A site that mixes exposed aliphatic side chains with acidic ones poses an awkward problem: a binder has to cover the greasy surface without stripping water from carboxylates it cannot pair with. Here that site is on a RelE/ParE family toxin from a Shinella type II toxin-antitoxin system, and the binder is a nanobody. All structures and binding outcomes below are computed predictions, not assay results.

Target: MRKVLLAPPARTFVAQEMRYLRDRNPAAATAFRASLSRLGRQLARFPQSGFLREDIPLGGIYRIVFGDYRADYELVADAVLILLVRHGRQAESGLPVDDDADYEAP

Starting nanobody: EVQLVESGGGLVQPGRSLTLSCAASGSISDKYLVGWYRQAPGKQRELVAAILGGTTMYADSVKGRFTISRDNAKNSIYLQMNSLRPEDTALYYCARIDFSGGRKTYWGQGTQVTVSS

Co-folded model of the target and the binder:
């Protein structure tokens, strides 16, 4: 099984989202944590189960949906590195496809 | 801008050990992925080992033989290479990946490791 890590931008999003949900709806915060844990177990066992992104300059980037969110990730040695987590409604404008040119993370 | 300078390469016999060092001019703190890549002649550059936060990552071909470490006080990254094999022969590069403002990789100039009898 592979290790699953959050890159700093993904870690920041998760922290901010947990705080936002906890303040508004603690049950939603619990659900988000559970869905993230399920994603981690899935990627540890099946690292290539996401959709391979060929529409961005960075090779080997996958996308997977979990709950109301999307994660972009890559395989790094014996690990899975989650680069970015975003809301599922967030349009492609948050990804470096046509508008941004770079795969950026805060 | 970050500059990375590798050292410690050389010619060694199979089964021997080497330690590579990488001195960084900028931060190698927990928010960066830092690591070692290698490139043999005619091959693509491949990741050997990396650290992000407190977690180390290794290519299958070196797992159990190589150990990556970081010394924040010396602003340096190390690769301890044990039980070297001819297939480990390559130019080894230190790298730092910055995730702020995009995924940006900074490379050193490389240090040659040659494993031969």
């Amino acid at each position: 099984m592979r290790k699953v890590l959050l890159a700093p931008p993904a870690r920041t999003f998760v922290a901010q989202e947990m705080r936002y949900l906890r303040d508004r709806n603690p049950a939603a915060a619990t659900a988000f944590r559970a869905s993230l844990s399920r994603l981690g177990r899935q990627l540890a066992r099946f690292p290539q189960s996401g959709f391979l992104r060929e529409d961005i300059p960075l090779g080997g980037i996958y996308r997977i949906v979990f709950g109301d969110y999307r994660a972009d990730y890559e395989l790094v040695a014996d690990a899975v590195l989650i680069l970015l987590v975003r809301h599922g409604r967030q349009a492609e404008s948050g990804l470096p496809v046509d508008d941004d040119a770079d795969y950026e993370a805060p | 801008e970050v500059q990375l300078v590798e050292s410690g390469g050389g010619l060694v016999q199979p089964g021997r050990s080497l330690t590579l060092s990488c001195a960084a001019s900028g931060s190698i703190s927990d928010k960066y992925l830092v690591g070692w890549y290698r490139q043999a002649p005619g091959k693509q550059r491949e990741l050997v080992a990396a650290i992000l936060g407190g977690t180390t990552m290794y290519a299958d071909s070196v797992k159990g033989r190589f150990t990556i470490s970081r010394d924040n006080a010396k602003n340096s990254i190390y690769l301890q290479m044990n039980s070297l094999r001819p297939e480990d022969t390559a130019l080894y590069y230190c790298a730092r990946i910055d995730f702020s403002g995009g995924r940006k990789t900074y490379w050193g100039q490389g240090t040659q490791v040659t494993v031969s009898s």

Numbering is sequential along each chain, with no antibody scheme, and residues are the nanobody's unless marked as the target's.

In the starting model, our first incumbent, CDR2 residues L52, T55 and M57 gather around target L5, on a strand. CDR3's F99 lies against target A7, P8, P9, L81 and L83. R103 and framework K63 form salt bridges with target E74 and D78, respectively.

## Mutant 1: M57I, G101H

With M57I and G101H, predicted binding is essentially unchanged, and the incumbent stays. The shorter isoleucine keeps target L5 and A79 but loses target V76, and the pose shifts. Position 101 in CDR3 finds no lasting partner as either glycine or histidine.

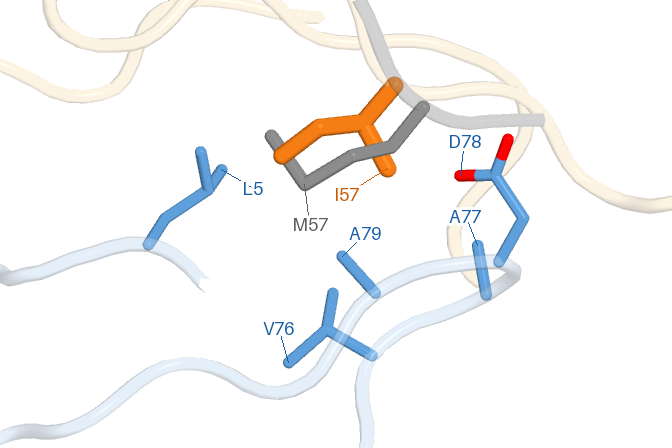
M57I is shown with the old side chain gray, the new one orange, and target residues including L5, V76 and A79 blue. In every panel, a dashed line is a polar contact in that particular model; the discussion ignores those that don't recur across predictions.

## Mutant 2: T55W, F99H

Combining T55W and F99H is predicted to impair binding severely. No reliable pose emerges, so any explanation is inference. Histidine is smaller and more polar than the phenylalanine covering the target's prolines and leucines, while tryptophan may crowd target L5.

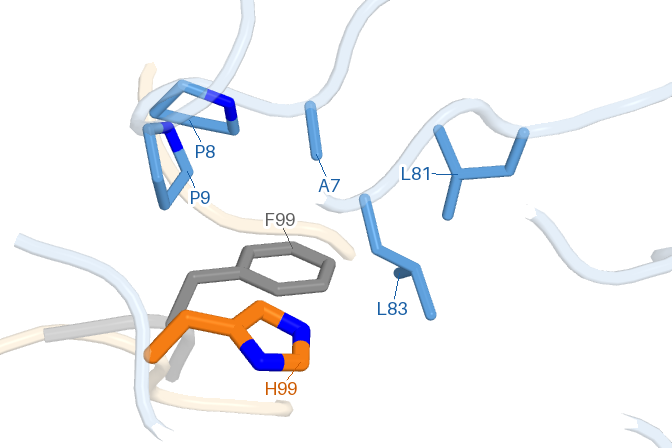
F99H is overlaid on the incumbent's pose near target P8, P9, L81 and L83.

## Mutant 3: L33Y, T55W

L33Y with T55W is expected to hurt badly, and the nanobody cannot be placed with confidence. L33 in CDR1 only grazes target V76 and L81, and both swaps add bulk. Two large losses now share W55, which makes it a suspect, though it is never tested alone.

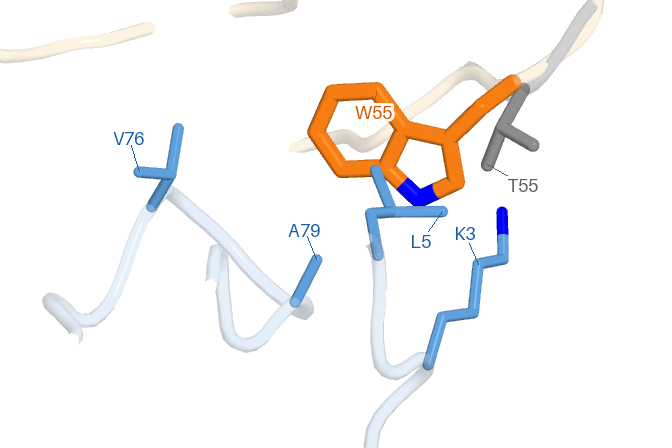
T55W is laid onto the incumbent's pose beside target K3 and L5.

## Mutant 4: K31I, M57V

Predicted binding is sharply reduced by K31I plus M57V, with no dependable pose. K31 in CDR1 merely brushes target P8, whereas M57 spans target L5, V76 and A79. Valine may be too short for that space, although the CDR1 swap could also contribute.

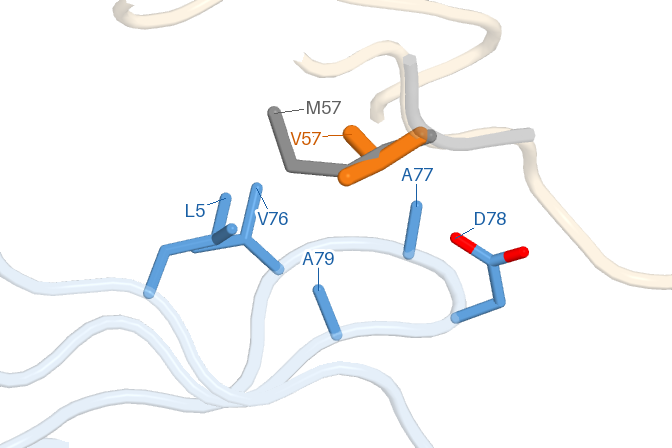
M57V appears with target L5, V76 and A79.

## Mutant 5: L33F, L52D, T55R

Together, L33F, L52D and T55R are predicted to impair binding. The pose is uncertain, but two residues resting on target L5 become charged. Burying charge against leucine is costly, a plausible cause that cannot be separated from the added bulk at 33.

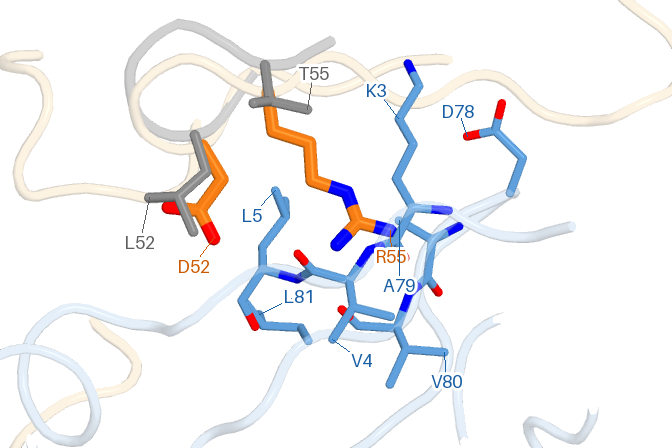
T55R and L52D are superimposed on the incumbent's pose near target K3, L5 and L81.

## Mutant 6: K31Q, M57I, S100T, K104R

The set K31Q, M57I, S100T and K104R is expected to hurt. I57 again gives up target V76 as the pose moves, Q31 still skims target P8, and CDR3 positions 100 and 104 stay unengaged. Mutant 1 tolerates the same lost contact, so the contacts do not explain this drop.

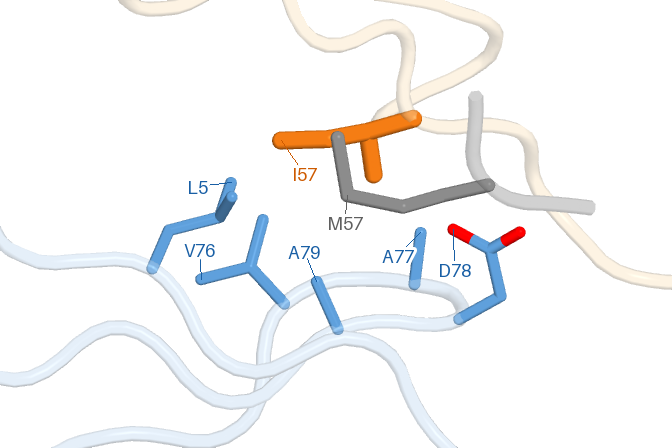
M57I is drawn beside target L5 and the stretch from V76 to A79.

## Mutant 7: L52N, Y58W

L52N and Y58W greatly reduce predicted binding and leave the pose unresolved. Asparagine puts a polar amide where leucine meets target L5 and L81. Y58 in CDR2 holds target D78 through backbone hydrogen bonds, which tryptophan could in principle keep, so I suspect position 52 more.

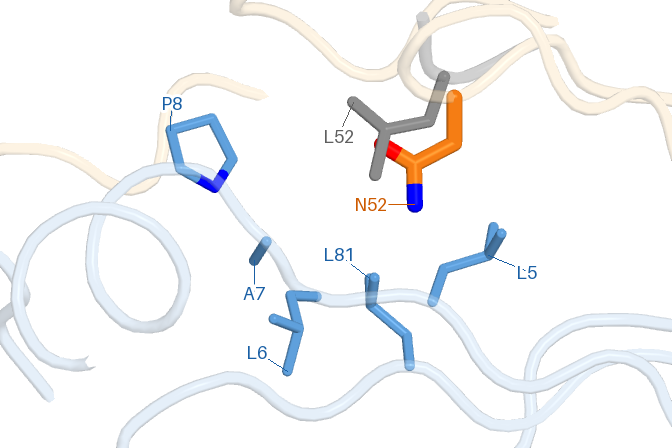
L52N is overlaid on the incumbent's pose by target L5 and L81.

## Mutant 8: D30N, L52V, G101V

D30N, L52V and G101V are expected to hurt substantially, and no trustworthy pose results. Of the original residues, only L52 steadily touches the target. Valine is hydrophobic but may lack the reach, and replacing G101 could separately restrict the shape of CDR3.

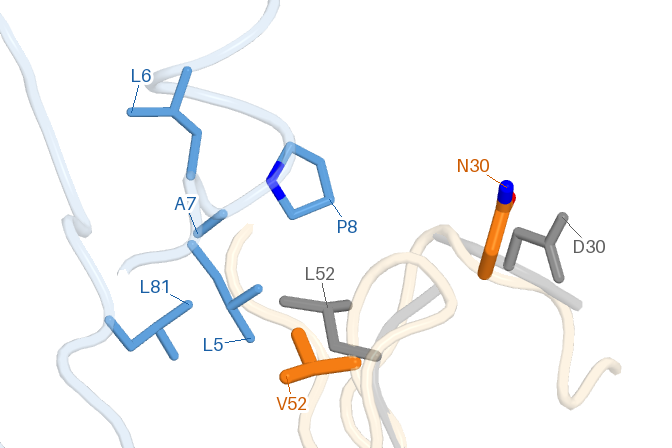
L52V and D30N are placed on the incumbent's pose with target L5, P8 and L81.

## Mutant 9: T56Q, F99L, T105S

With T56Q, F99L and T105S, predicted binding falls steeply. The mutant's placement is unclear. In the incumbent, T56 makes a backbone hydrogen bond to target K3 and T105 has no regular partner, so losing the broad F99 ring seems the likeliest cause.

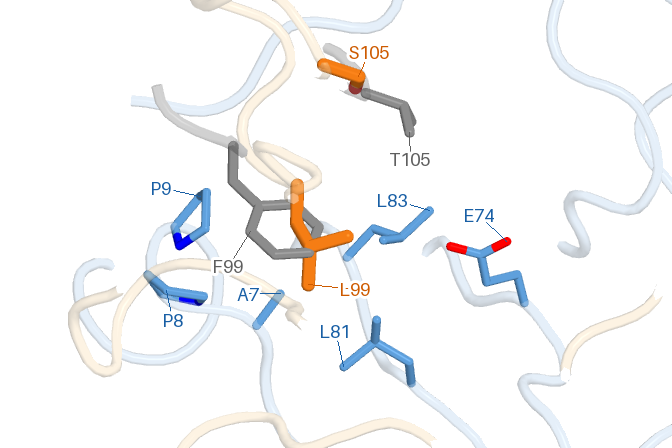
F99L and T105S are laid onto the incumbent's pose with target P8, P9, E74 and L83.

## Mutant 10: K31R, T105R

K31R plus T105R is predicted to improve binding, and this becomes the incumbent. R31 still only brushes target P8, and R105 in CDR3 makes no persistent contact, so the contacts offer no explanation. Longer-range attraction between the added positive charge and the acidic target surface is one possibility.

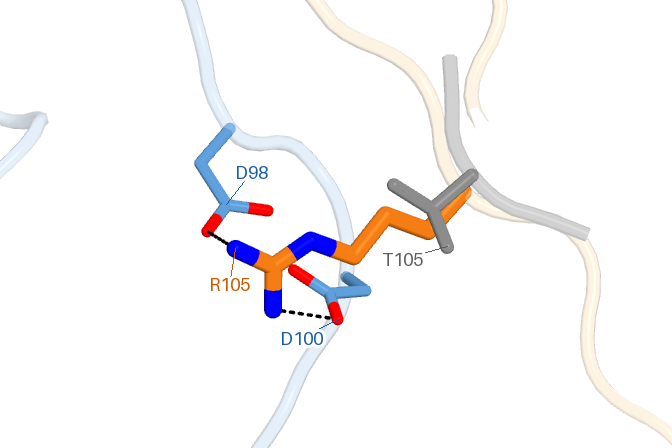
T105R is shown with target D98 and D100, the previous binder laid onto the new pose.

## Mutant 11: R31E, M57L, Y58N, G102Y

R31E, M57L, Y58N and G102Y are expected to help, and all four carry forward. Where glycine had no steady contact, Y102 in CDR3 hydrogen-bonds to target D72 and lies against target D72, L83 and L84. Tyrosine suits such mixed surfaces, offering a ring for leucines and a hydroxyl for the carboxylate.

The pose shifts, and R105 now forms a salt bridge with target E74. N58 keeps the backbone bonds to target D78, L57 loses target V76, and E31 remains marginal. Y102 looks like the main gain, but it is not isolated.

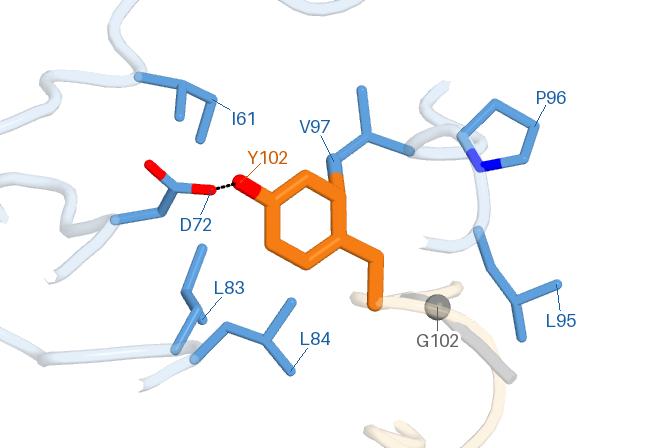
G102Y appears among target D72, L83 and L84.

## Mutant 12: N58Y, Y102G, K104R, R105T

N58Y, Y102G, K104R and R105T are predicted to impair binding heavily. G102 only grazes target L95 and P96, T105 loses the salt bridge to target E74, and R104 loses lysine's contact with target A101. R103 also stops packing against target E74. Position 58 keeps its backbone bonds, which points toward CDR3.

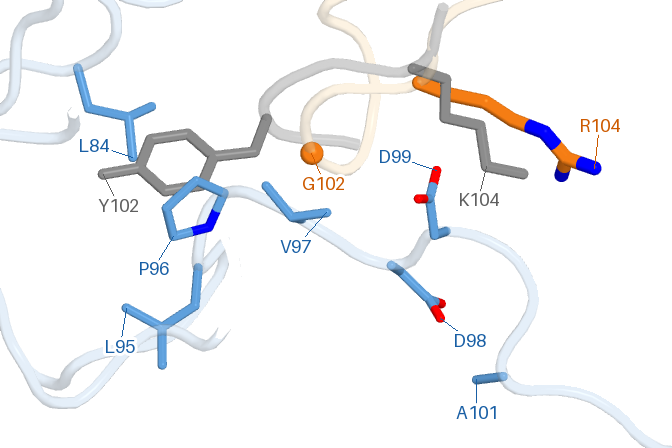
Y102G and K104R are drawn with target L84, L95, P96 and A101.

## Mutant 13: N58D, F99E, Y102D, R103N

Predicted binding is drastically reduced by N58D, F99E, Y102D and R103N, with no credible pose. Two aromatic rings and a salt-bridging arginine go at once. The new carboxylates would face target D78, D72 and a hydrophobic patch, so repulsion and lost packing probably both contribute.

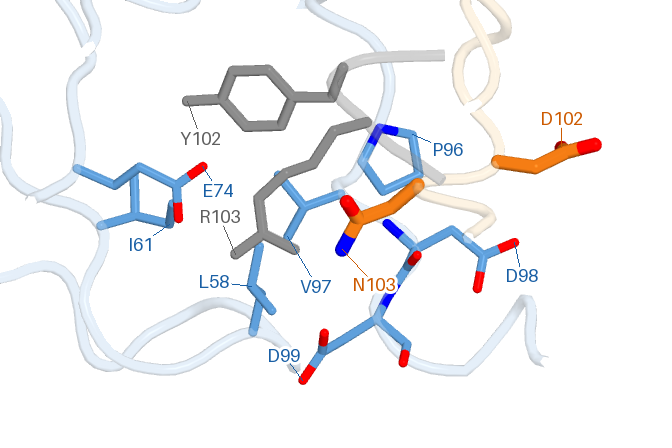
Y102D and R103N are overlaid on the incumbent's pose near target I61, E74 and D98.

## Mutant 14: Y102G, R105T

Reverting with Y102G and R105T is expected to hurt greatly, and the pose becomes uncertain. The tyrosine's contacts and one salt bridge to target E74 are no longer available. E31, L57 and N58 remain, so those three apparently cannot sustain the gain themselves.

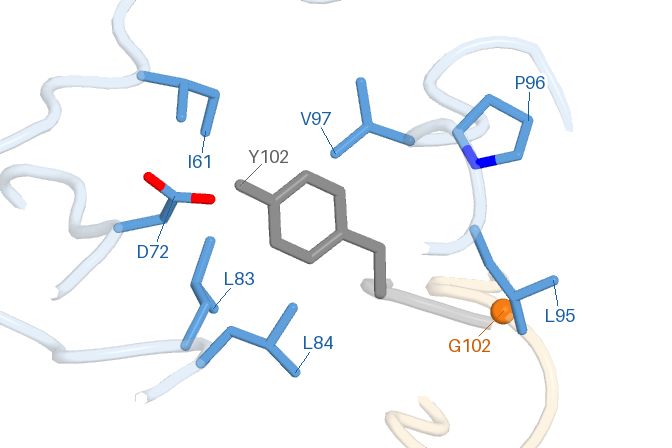
Y102G is superimposed on the incumbent's pose beside target D72, L83 and L84.

## Mutant 15: Y102G, R105I

Y102G paired with R105I strongly reduces predicted binding. In a shifted pose, G102 just skims target D98, I105 has no stable partner, and R103 loses its packing on target E74. A hydrophobic residue at 105 offers no rescue, and the separate contributions of Y102 and R105 stay unresolved.

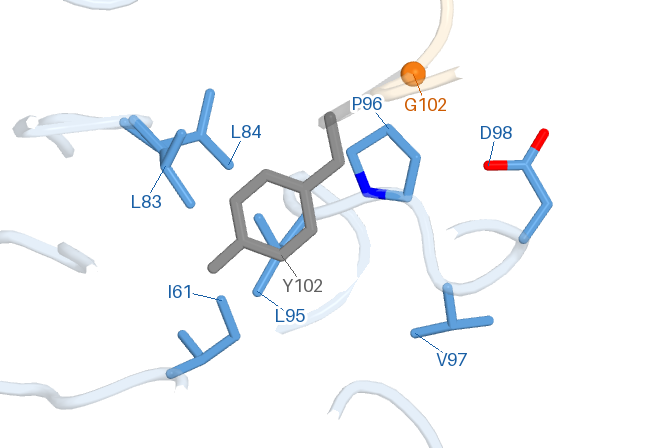
Y102G is shown with target L83, L84 and D98.

## Mutant 16: V34L, L57M, K104R

V34L, L57M and K104R are predicted to improve binding, giving a new incumbent. Methionine regains target V76 while keeping target L5 and A79, probably because its unbranched chain reaches farther. R104 trades target A101 for light contact with target Y103, E104 and A105, and L34 in CDR1 has no steady contact. The restored packing is an appealing explanation, but the three swaps share the result.

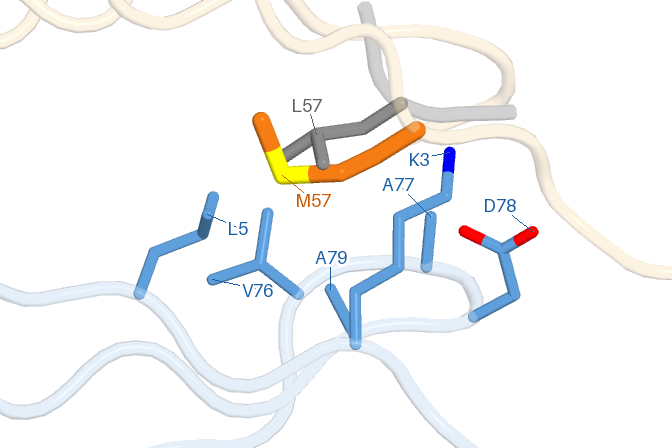
L57M appears beside target L5, V76 and A79.

## Mutant 17: L52K, N58Y

L52K with N58Y is expected to hurt severely, and no convincing pose remains. Tyrosine at 58 keeps its backbone bonds in earlier designs, so the likelier problem is a charged lysine against target L5.

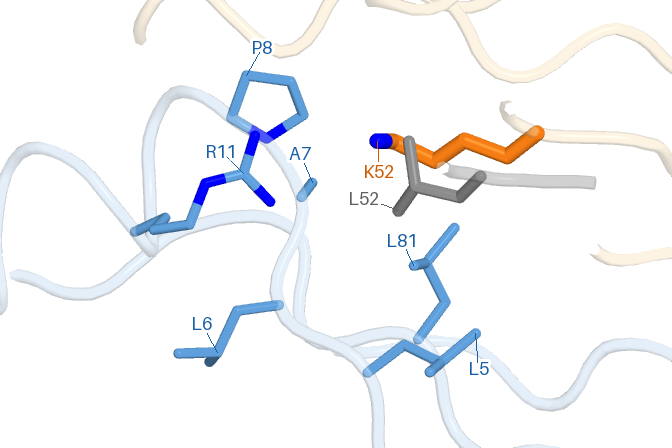
L52K is laid onto the incumbent's pose near target L5, R11 and L81.

## What the predictions favor

The best design is mutant 16, with predicted binding far better than the start and a confidently modelled interface. Its net swaps are K31E, V34L, Y58N, G102Y, K104R and T105R.

Final nanobody: EVQLVESGGGLVQPGRSLTLSCAASGSISDEYLLGWYRQAPGKQRELVAAILGGTTMNADSVKGRFTISRDNAKNSIYLQMNSLRPEDTALYYCARIDFSGYRRRYWGQGTQVTVSS

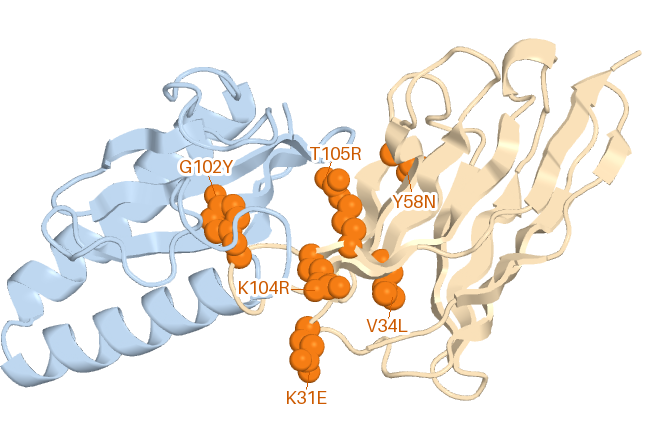
The final complex shows the target in pale blue, the binder in pale orange, and side chains that differ from the start as orange spheres.

Every mutant combines swaps, so preferences at single positions are inferences. In CDR2, the predictions favor uncharged side chains around target L5: leucine at 52, compact threonine at 55 and long, flexible methionine at 57. Positions 56 and 58 supply backbone hydrogen bonds to target K3 and D78, with either asparagine or tyrosine able to do so at 58. Framework L47 covers target V76 and A77, and K63 pairs with target D78.

In CDR3, they favor two aromatics backed by positive charge. F99 covers target A7, P8, P9, L81 and L83, Y102 ends up against target I61, L83, L95, P96 and Y103, and R103 pairs with target E74 while bonding backbone to backbone with target E104. R105 is retained, but its salt bridge and the Y102 hydrogen bond are not among the final contacts, so the ring's packing looks the more dependable feature.

The predictions argue against polar, charged or shorter residues at 52, bulky ones at 55, valine at 57, giving up F99 or Y102, and placing carboxylates opposite the target's own.